# Changes to an antibody Fv against the toxin RelE

The target is the addiction module toxin RelE from Candidatus Kaiserbacteria: MYSIVSSHRFSRSLKKIQTSGTFSTSAASNFELIVICLKRGQAVLTTRRDHALASDMSAYRECHIKGDLLLVYRRFDSELIIELVDIGTHAQIFG

The starting Fv, with each chain numbered sequentially: VH: EVQLVQSGAEVKKPGESLKISCQAFGYDSNVIRMEWIRQMPGQGLEWIGLIRPLISIANYNENFKGQATLSADKSSSTAYLQWSSLKASDTAMYFCARLPVPVADDPEDYYWGQGTMVTVSS VL: DVVMTQTPLSLPVTPGEPASISCTSGQSLLSSNGKTQLHWYLQKPGQSPKLLIYKVSNRASGVPDRFSGSGSGTDFTLKISRVEAEDVGVYFCSQDLNDPITFGQGTKLEIK

Structure prediction before any mutation:
Amino acid sequence: MYSIVSSHRFSRSLKKIQTSGTFSTSAASNFELIVICLKRGQAVLTTRRDHALASDMSAYRECHIKGDLLLVYRRFDSELIIELVDIGTHAQIFG
Amino acid sequence: EVQLVQSGAEVKKPGESLKISCQAFGYDSNVIRMEWIRQMPGQGLEWIGLIRPLISIANYNENFKGQATLSADKSSSTAYLQWSSLKASDTAMYFCARLPVPVADDPEDYYWGQGTMVTVSS
Amino acid sequence: DVVMTQTPLSLPVTPGEPASISCTSGQSLLSSNGKTQLHWYLQKPGQSPKLLIYKVSNRASGVPDRFSGSGSGTDFTLKISRVEAEDVGVYFCSQDLNDPITFGQGTKLEIK
Repeated sequence: MYSIVSSHRFSRSLKKIQTSGTFSTSAASNFELIVICLKRGQAVLTTRRDHALASDMSAYRECHIKGDLLLVYRRFDSELIIELVDIGTHAQIFG
Repeated sequence: EVQLVQSGAEVKKPGESLKISCQAFGYDSNVIRMEWIRQMPGQGLEWIGLIRPLISIANYNENFKGQATLSADKSSSTAYLQWSSLKASDTAMYFCARLPVPVADDPEDYYWGQGTMVTVSS
Repeated sequence: DVVMTQTPLSLPVTPGEPASISCTSGQSLLSSNGKTQLHWYLQKPGQSPKLLIYKVSNRASGVPDRFSGSGSGTDFTLKISRVEAEDVGVYFCSQDLNDPITFGQGTKLEIK
């Protein structure tokens, strides 16, 4: 089972989403399910469109929480750590 | 084995505030969701609300909005229940718990803290 | 709020005999993902509640196979095939499909 850690970027982006009021109850439930799967080392559901990021970010993965709301994470298999890297819309994360 | 350990019993006067802690210990101490439930003497169970520590979002039973505040400290795996102004009718056993997650298919360990007895009397 | 109604509220049982507890919800507990969000808890004297059965019929870890759950929609049943002295306590059904989470009134099982 993996441990969850949050990056400083994740925490800042999350605060912005919370203050804007765009983090719905269903999005919170979906986030919870994704994290449960990640902690267990299980595949994220295909409806979340989990995939590796392209290019020089290929160590990172993204998956869809709800609509355009994304979670960016990476997994350290030797340490059994999941790092939550960023959260937000595609525009917020990638610009 | 995961455990939920709550802070000790409290005796309070009406109008005082309360803060109960609930610390998760064990192999999987990353708390994803923490529920709070109270049980008044001789009565059933009442859901107060939940906190999701990773995203710092709380949801409340409408009956307790404005009275209860749920929070968490991810670094210590501790959740907190605060009550701003206690009444004698708030005398109850207060539990933190990890309950079944509605959307998950696989079972997780489901367990309750030992309870915190709060007595409010003048 | 989804009202959860248990019957009976008091259940004296002779050791070795079966017991049955009914739980009725005010609305369907079937979620859109096909799971039914009905759970059973046991609170033994002086203890915290413990999960007994989750999602209608799944026994929690360490729960003896003399406990079984069944039902669908709004009508659910917990059965104990042979009651033992250690089974005394208060049984609660609960739903978590809709906020707030709600519990039945409890069924106090006693040895007579």

Every statement about binding here comes from a prediction, and the structures too are computed rather than measured.

## Heavy-chain R33Q

The R33Q variant is predicted to bind far worse than the starting design, our first baseline. In CDR-H1, R33 lies against target E32 and forms a salt bridge with it. Glutamine is shorter and neutral, so it cannot keep that bridge. This is a plausible cause, though the variant has no reliable pose to inspect.

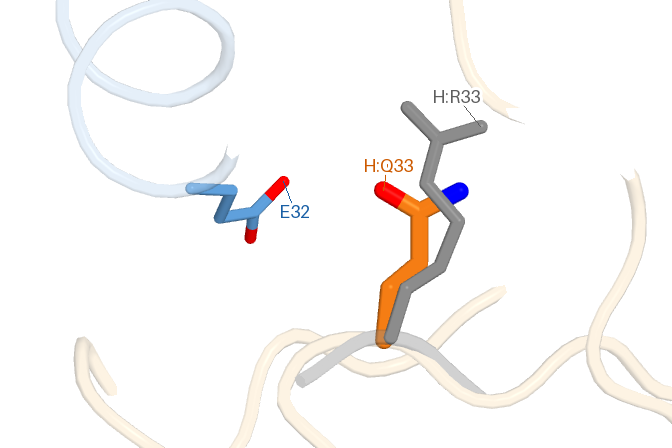
Heavy-chain R33Q beside target E32, with the old side chain in gray, the new one in orange and the target's residue in blue. These views use one predicted model apiece and draw its polar contacts as dashes; the text goes by what most predictions agree on, which may be fewer bonds.

## Heavy-chain I57L

Variant I57L is predicted to preserve affinity. Isoleucine at this CDR-H2 position rests on target F23, whereas leucine only grazes target Q18 and A28. Giving up the F23 contact at no evident cost suggests that it contributes little. The baseline keeps I57.

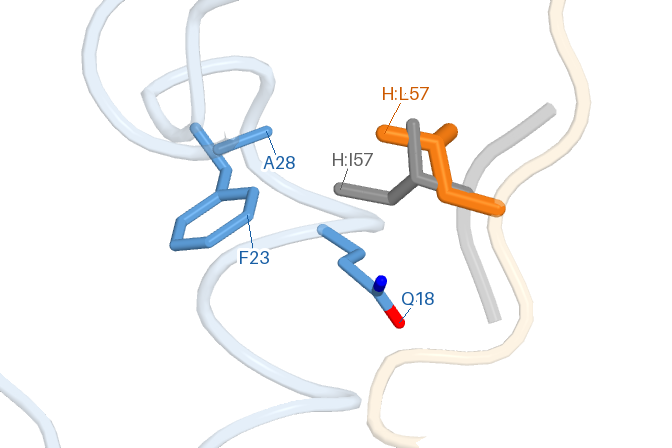
Heavy-chain I57L with target Q18, F23 and A28.

## Heavy-chain V101I

With V101I, predicted affinity improves over the baseline. In CDR-H3, valine touches target E32 and I36, while isoleucine touches just I36. A shorter contact list need not be a worse one: the extra carbon may fit more snugly against this hydrophobic part of the target helix. V101I joins the baseline.

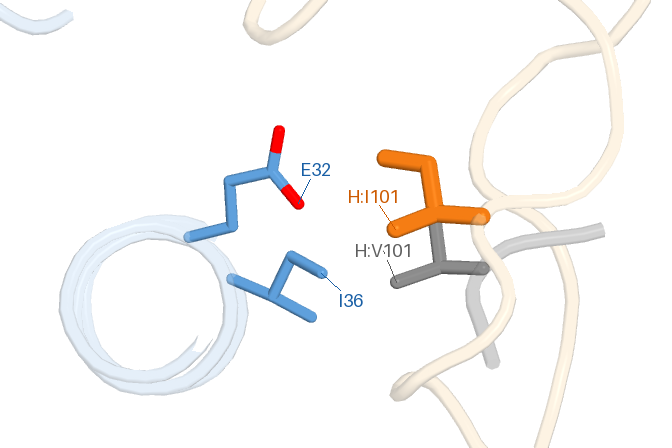
Heavy-chain V101I with target E32 and I36.

## Heavy-chain I32V

The prediction for I32V is reduced affinity. In CDR-H1, I32 spans target E32, V35, I36 and K39, along one face of a helix. Valine, a carbon smaller, reaches only E32, so the loss probably reflects poorer coverage of that face.

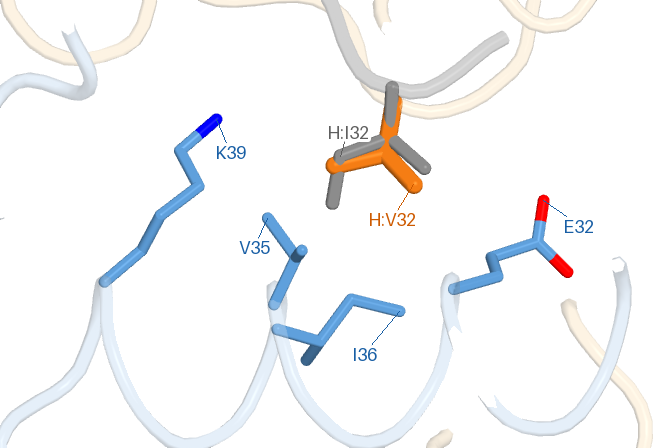
Heavy-chain I32V with target E32, V35, I36 and K39.

## Heavy-chain I32W

After I32W, binding is expected to fall sharply. The isoleucine that fits against target E32, V35, I36 and K39 gives way to a broad, rigid ring system, and the variant cannot be placed with confidence. Taken with the valine result, this suggests that the site needs a particular size and shape as well as hydrophobicity.

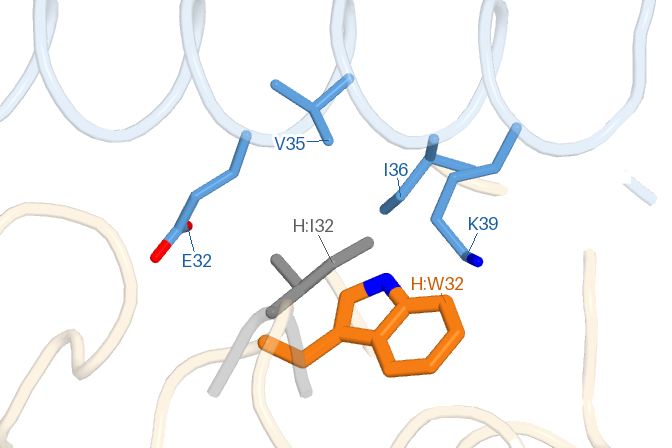
Heavy-chain I32W with target E32, V35, I36 and K39.

## Heavy-chain R33T

The R33T variant should, by prediction, bind much less tightly than the baseline. Threonine replaces the salt bridge to target E32 with side-chain and backbone hydrogen bonds, and the binder shifts. Heavy-chain D28 moves from target M1 and K39 to I36 and R40, and heavy-chain N30 loses its hydrogen bond to the backbone of target I4. Neutral hydrogen bonds appear to be a poor substitute for arginine's long, charged grip.

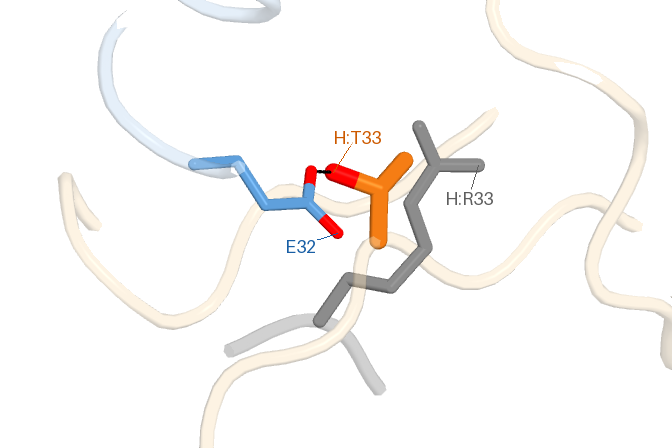
Heavy-chain R33T with target E32.

## Heavy-chain I101R

For I101R, the modelled interface binds far worse. Isoleucine's contact with target I36 disappears, and arginine finds no lasting partner. Heavy-chain N30 also loses its backbone hydrogen bond to target K39, and heavy-chain I32 leaves target V35. A long, charged side chain seems ill suited to this nonpolar patch.

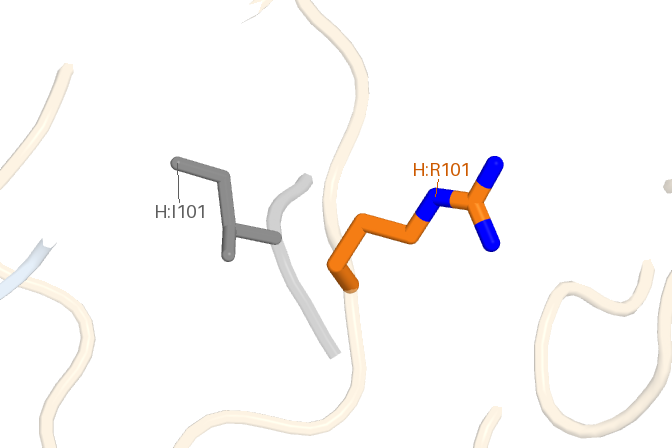
Heavy-chain I101R, with the old binder laid onto the new pose.

## Heavy-chain R33K

Variant R33K is predicted to lower affinity greatly. Lysine keeps the positive charge that R33 offers target E32, yet no trustworthy pose emerges. With glutamine and threonine also faring badly, the likely requirement is arginine's guanidinium group, which combines charge and reach with a flat array of hydrogen-bond donors suited to a carboxylate.

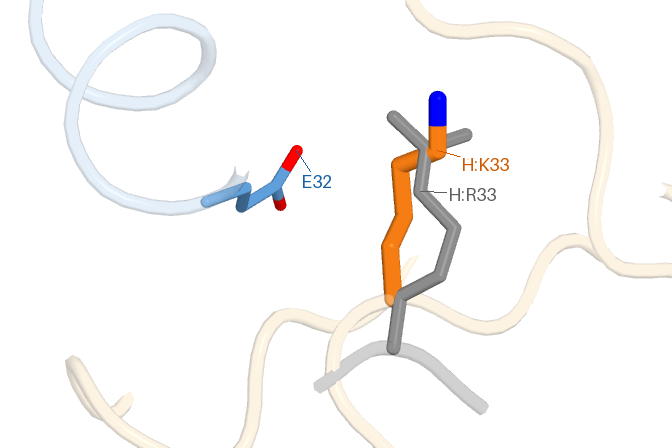
Heavy-chain R33K with target E32.

## Heavy-chain A104K

With A104K, predicted affinity drops far below the baseline. This CDR-H3 alanine only brushes target I36, and the lysine variant's placement is too uncertain to give contacts. Added bulk, or a positive charge near target R40, could be responsible, but both are conjecture.

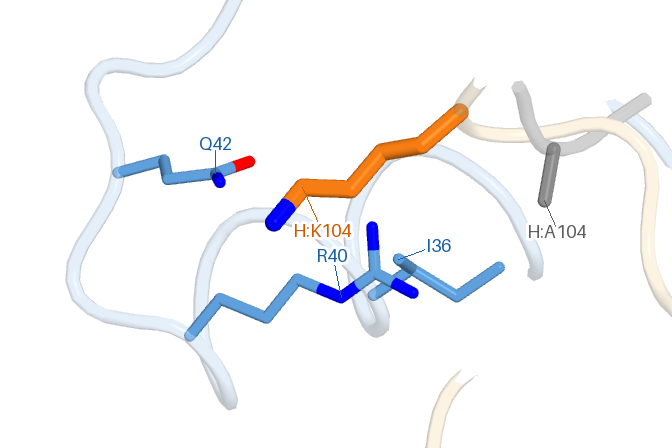
Heavy-chain A104K laid onto the earlier design's pose, with target I36, R40 and Q42.

## Heavy-chain V103T

The prediction for V103T is enhanced affinity. In CDR-H3, valine leans on target L33. Threonine is similar in shape but carries a hydroxyl, and it settles against target S26 and S29 while hydrogen bonding to target N30.

The whole binder moves as well. Heavy-chain R33 gains a hydrogen bond to target S29, heavy-chain D28 switches its salt bridge from target K39 to R40, and heavy-chain N30 leaves target I4 and lies against K39. The gain may come from both the local polar match and this new seating. The baseline becomes V101I/V103T.

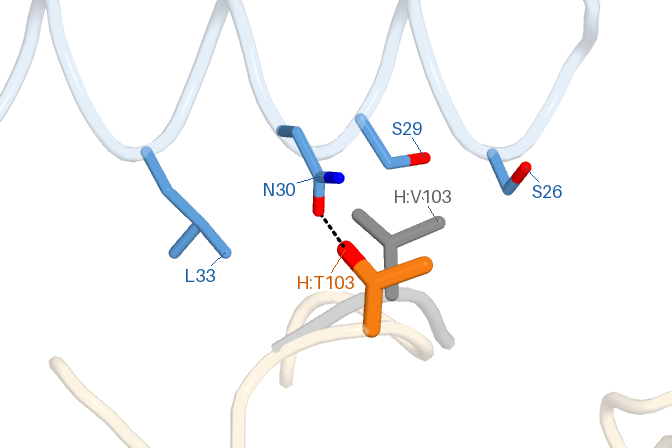
Heavy-chain V103T with target S26, S29, N30 and L33, the old binder laid onto the new pose.

## Heavy-chain I101V

After I101V, which restores the starting residue, binding is expected to be much reduced. In the current pose I101 sits against target S29 and L33, whereas valine returns to I36. Heavy-chain N30 regains target I4, while the bridge from heavy-chain D28 to target R40 and the bond from heavy-chain R33 to target S29 vanish. T103 is still present, so its benefit appears to depend on isoleucine at 101 supporting the new seating.

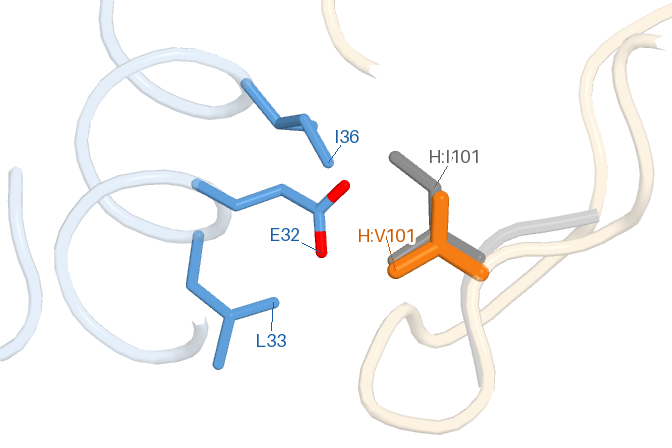
Heavy-chain I101V with target E32, L33 and I36, the old binder laid onto the new pose.

## Heavy-chain D106E

The D106E variant is expected to bind about as well as the baseline. In the starting design, this CDR-H3 aspartate forms a salt bridge with target R40, but now neither it nor the longer glutamate holds any target residue. That probably explains the indifference, and D106 stays.

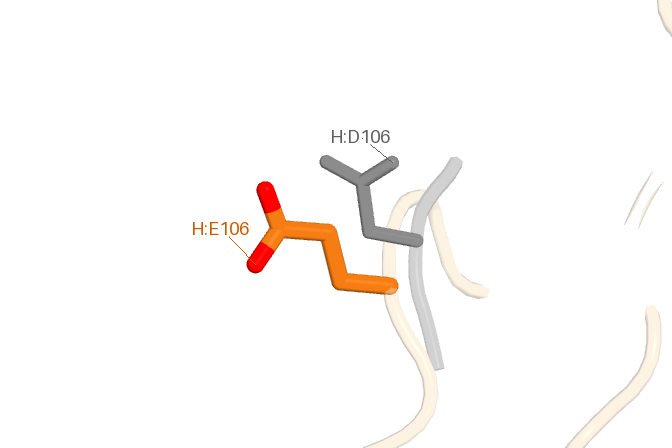
Heavy-chain D106E, with no target residue close enough to be drawn.

## Heavy-chain A104L

For A104L, the modelled interface binds worse. Alanine now contacts target L33, and so does leucine, but the binder shifts. Heavy-chain D28 swings back from target R40 to K39, and heavy-chain R33 loses target S29. Together with the lysine result, this suggests that a small residue at 104 lets the loop sit close.

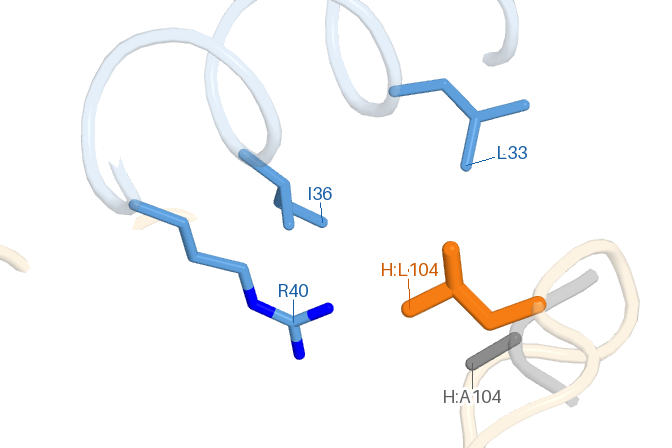
Heavy-chain A104L with target L33, I36 and R40, the old binder laid onto the new pose.

## Heavy-chain R98D

Variant R98D is predicted to lower affinity. At the base of CDR-H3, R98 lies near the like charge of target R40, so an acid might look attractive. Aspartate, however, makes no stable target contact. Heavy-chain N30 comes away from target K39 and heavy-chain R33 from target S29. R98 may help shape the loop, since its own target contacts do not explain the result.

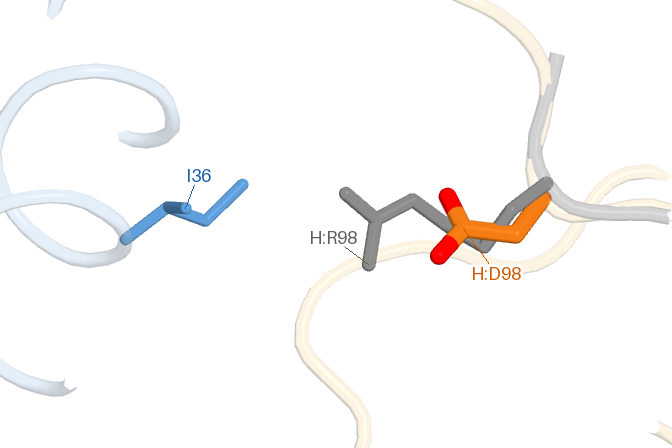
Heavy-chain R98D with target I36.

## Light-chain P100R

With P100R, predicted affinity is greatly diminished. Neither residue at this CDR-L3 position consistently touches the target, yet the pose changes. Heavy-chain I55 and I57 pick up target A28 and F23 respectively, while heavy-chain D28 loses target R40 and heavy-chain I101 loses target S29. The effect is presumably indirect, with the rigid proline perhaps supporting the neighbouring heavy-chain loops.

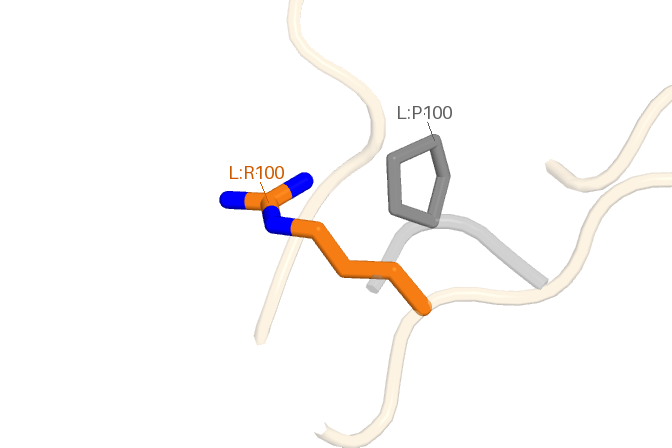
Light-chain P100R, with the old binder laid onto the new pose.

## Heavy-chain R52Y

The prediction for R52Y is a large loss of affinity. In CDR-H2, R52 hydrogen bonds to target S29 and forms a salt bridge with E32. Tyrosine lies against target A28 and E32 but offers no countercharge. Nearby, heavy-chain I55 gains target F10 while losing Q18 and F23. The new packing apparently cannot repay what is lost.

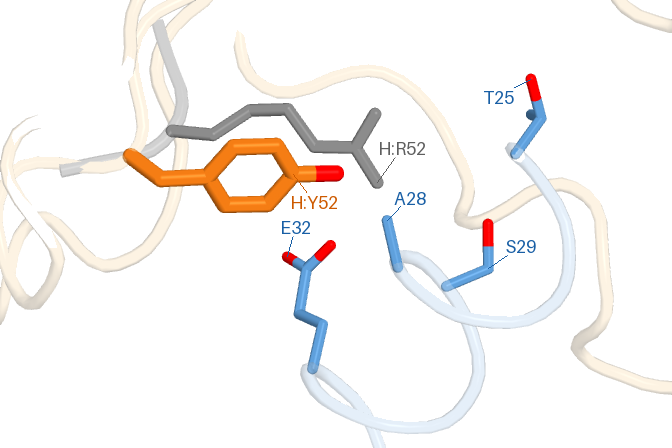
Heavy-chain R52Y with target T25, A28, S29 and E32.

## Heavy-chain I55V

After I55V, binding is expected to be essentially unchanged. At this CDR-H2 position, both residues nestle among target L14, F23 and F31 and make a backbone hydrogen bond to Q18. Heavy-chain E108 loses touch with target L33 at no clear cost. This hydrophobic cluster seems to accept either size, and the baseline keeps I55.

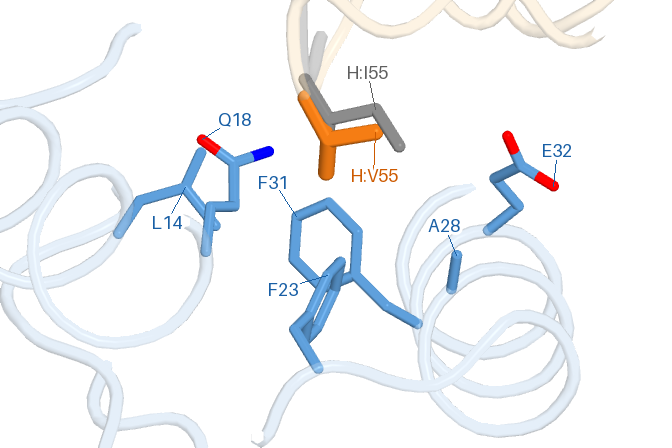
Heavy-chain I55V with target residues including L14, Q18, F23 and F31.

## Heavy-chain R52H

The R52H variant is expected to bind far less tightly than the baseline. Histidine touches target F31 and E32 but keeps neither the hydrogen bond to S29 nor the salt bridge to E32. The binder shifts, and heavy-chain D28 and N30 lose target M1 and K39 respectively. As with tyrosine, a largely neutral ring seems unable to do arginine's job.

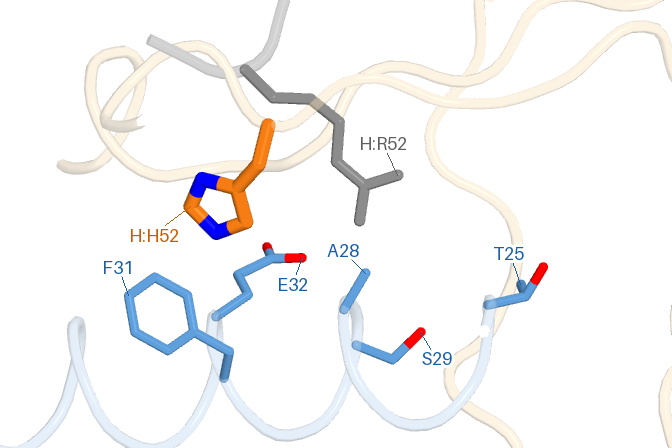
Heavy-chain R52H with target T25, A28, S29, F31 and E32.

## The design with heavy-chain V101I/V103T

The best design overall carries heavy-chain V101I/V103T. It is predicted to bind far better than the starting design, with moderate confidence in the modelled interface.

Its sequence: VH: EVQLVQSGAEVKKPGESLKISCQAFGYDSNVIRMEWIRQMPGQGLEWIGLIRPLISIANYNENFKGQATLSADKSSSTAYLQWSSLKASDTAMYFCARLPIPTADDPEDYYWGQGTMVTVSS VL: DVVMTQTPLSLPVTPGEPASISCTSGQSLLSSNGKTQLHWYLQKPGQSPKLLIYKVSNRASGVPDRFSGSGSGTDFTLKISRVEAEDVGVYFCSQDLNDPITFGQGTKLEIK

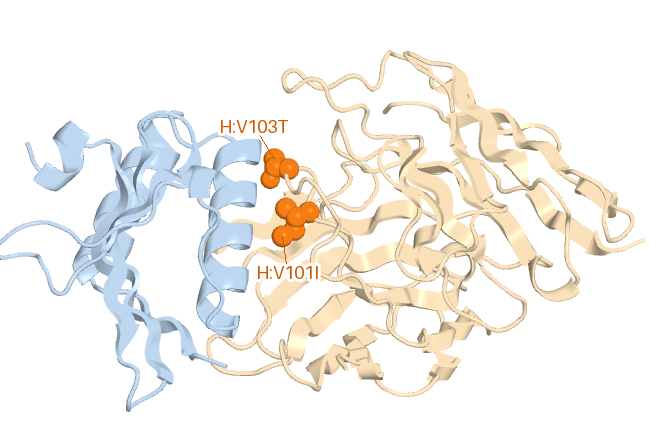
The whole final complex, with the target in pale blue, the binder in pale orange and the side chains of heavy-chain V101I/V103T as orange spheres.

## What this target wants from a binder

The predictions favor a heavy-chain interface centered on target E32, held by arginines at heavy-chain 33 and 52 that also hydrogen bond to target S29. Around this polar center they favor aliphatic side chains: heavy-chain I32 against target E32 and I36, and isoleucine or valine at heavy-chain 55 among target L14, F23 and F31. Heavy-chain L54 covers target F31 and V35, and heavy-chain D28 and D109 pair with target R40, though no variant tests these positions.

In CDR-H3, the favored combination is isoleucine at 101 against target S29 and L33, threonine at 103 bonding to target N30, and a small alanine at 104. The conservative heavy-chain changes I57L and D106E make little difference.

The predictions argue against replacing either central arginine, even with lysine at 33. They also disfavor a smaller or much larger residue at heavy-chain 32, valine or arginine at 101, and bulk at 104. Heavy-chain R98 and light-chain P100 look worth keeping too, although neither makes an obviously favorable contact with the target.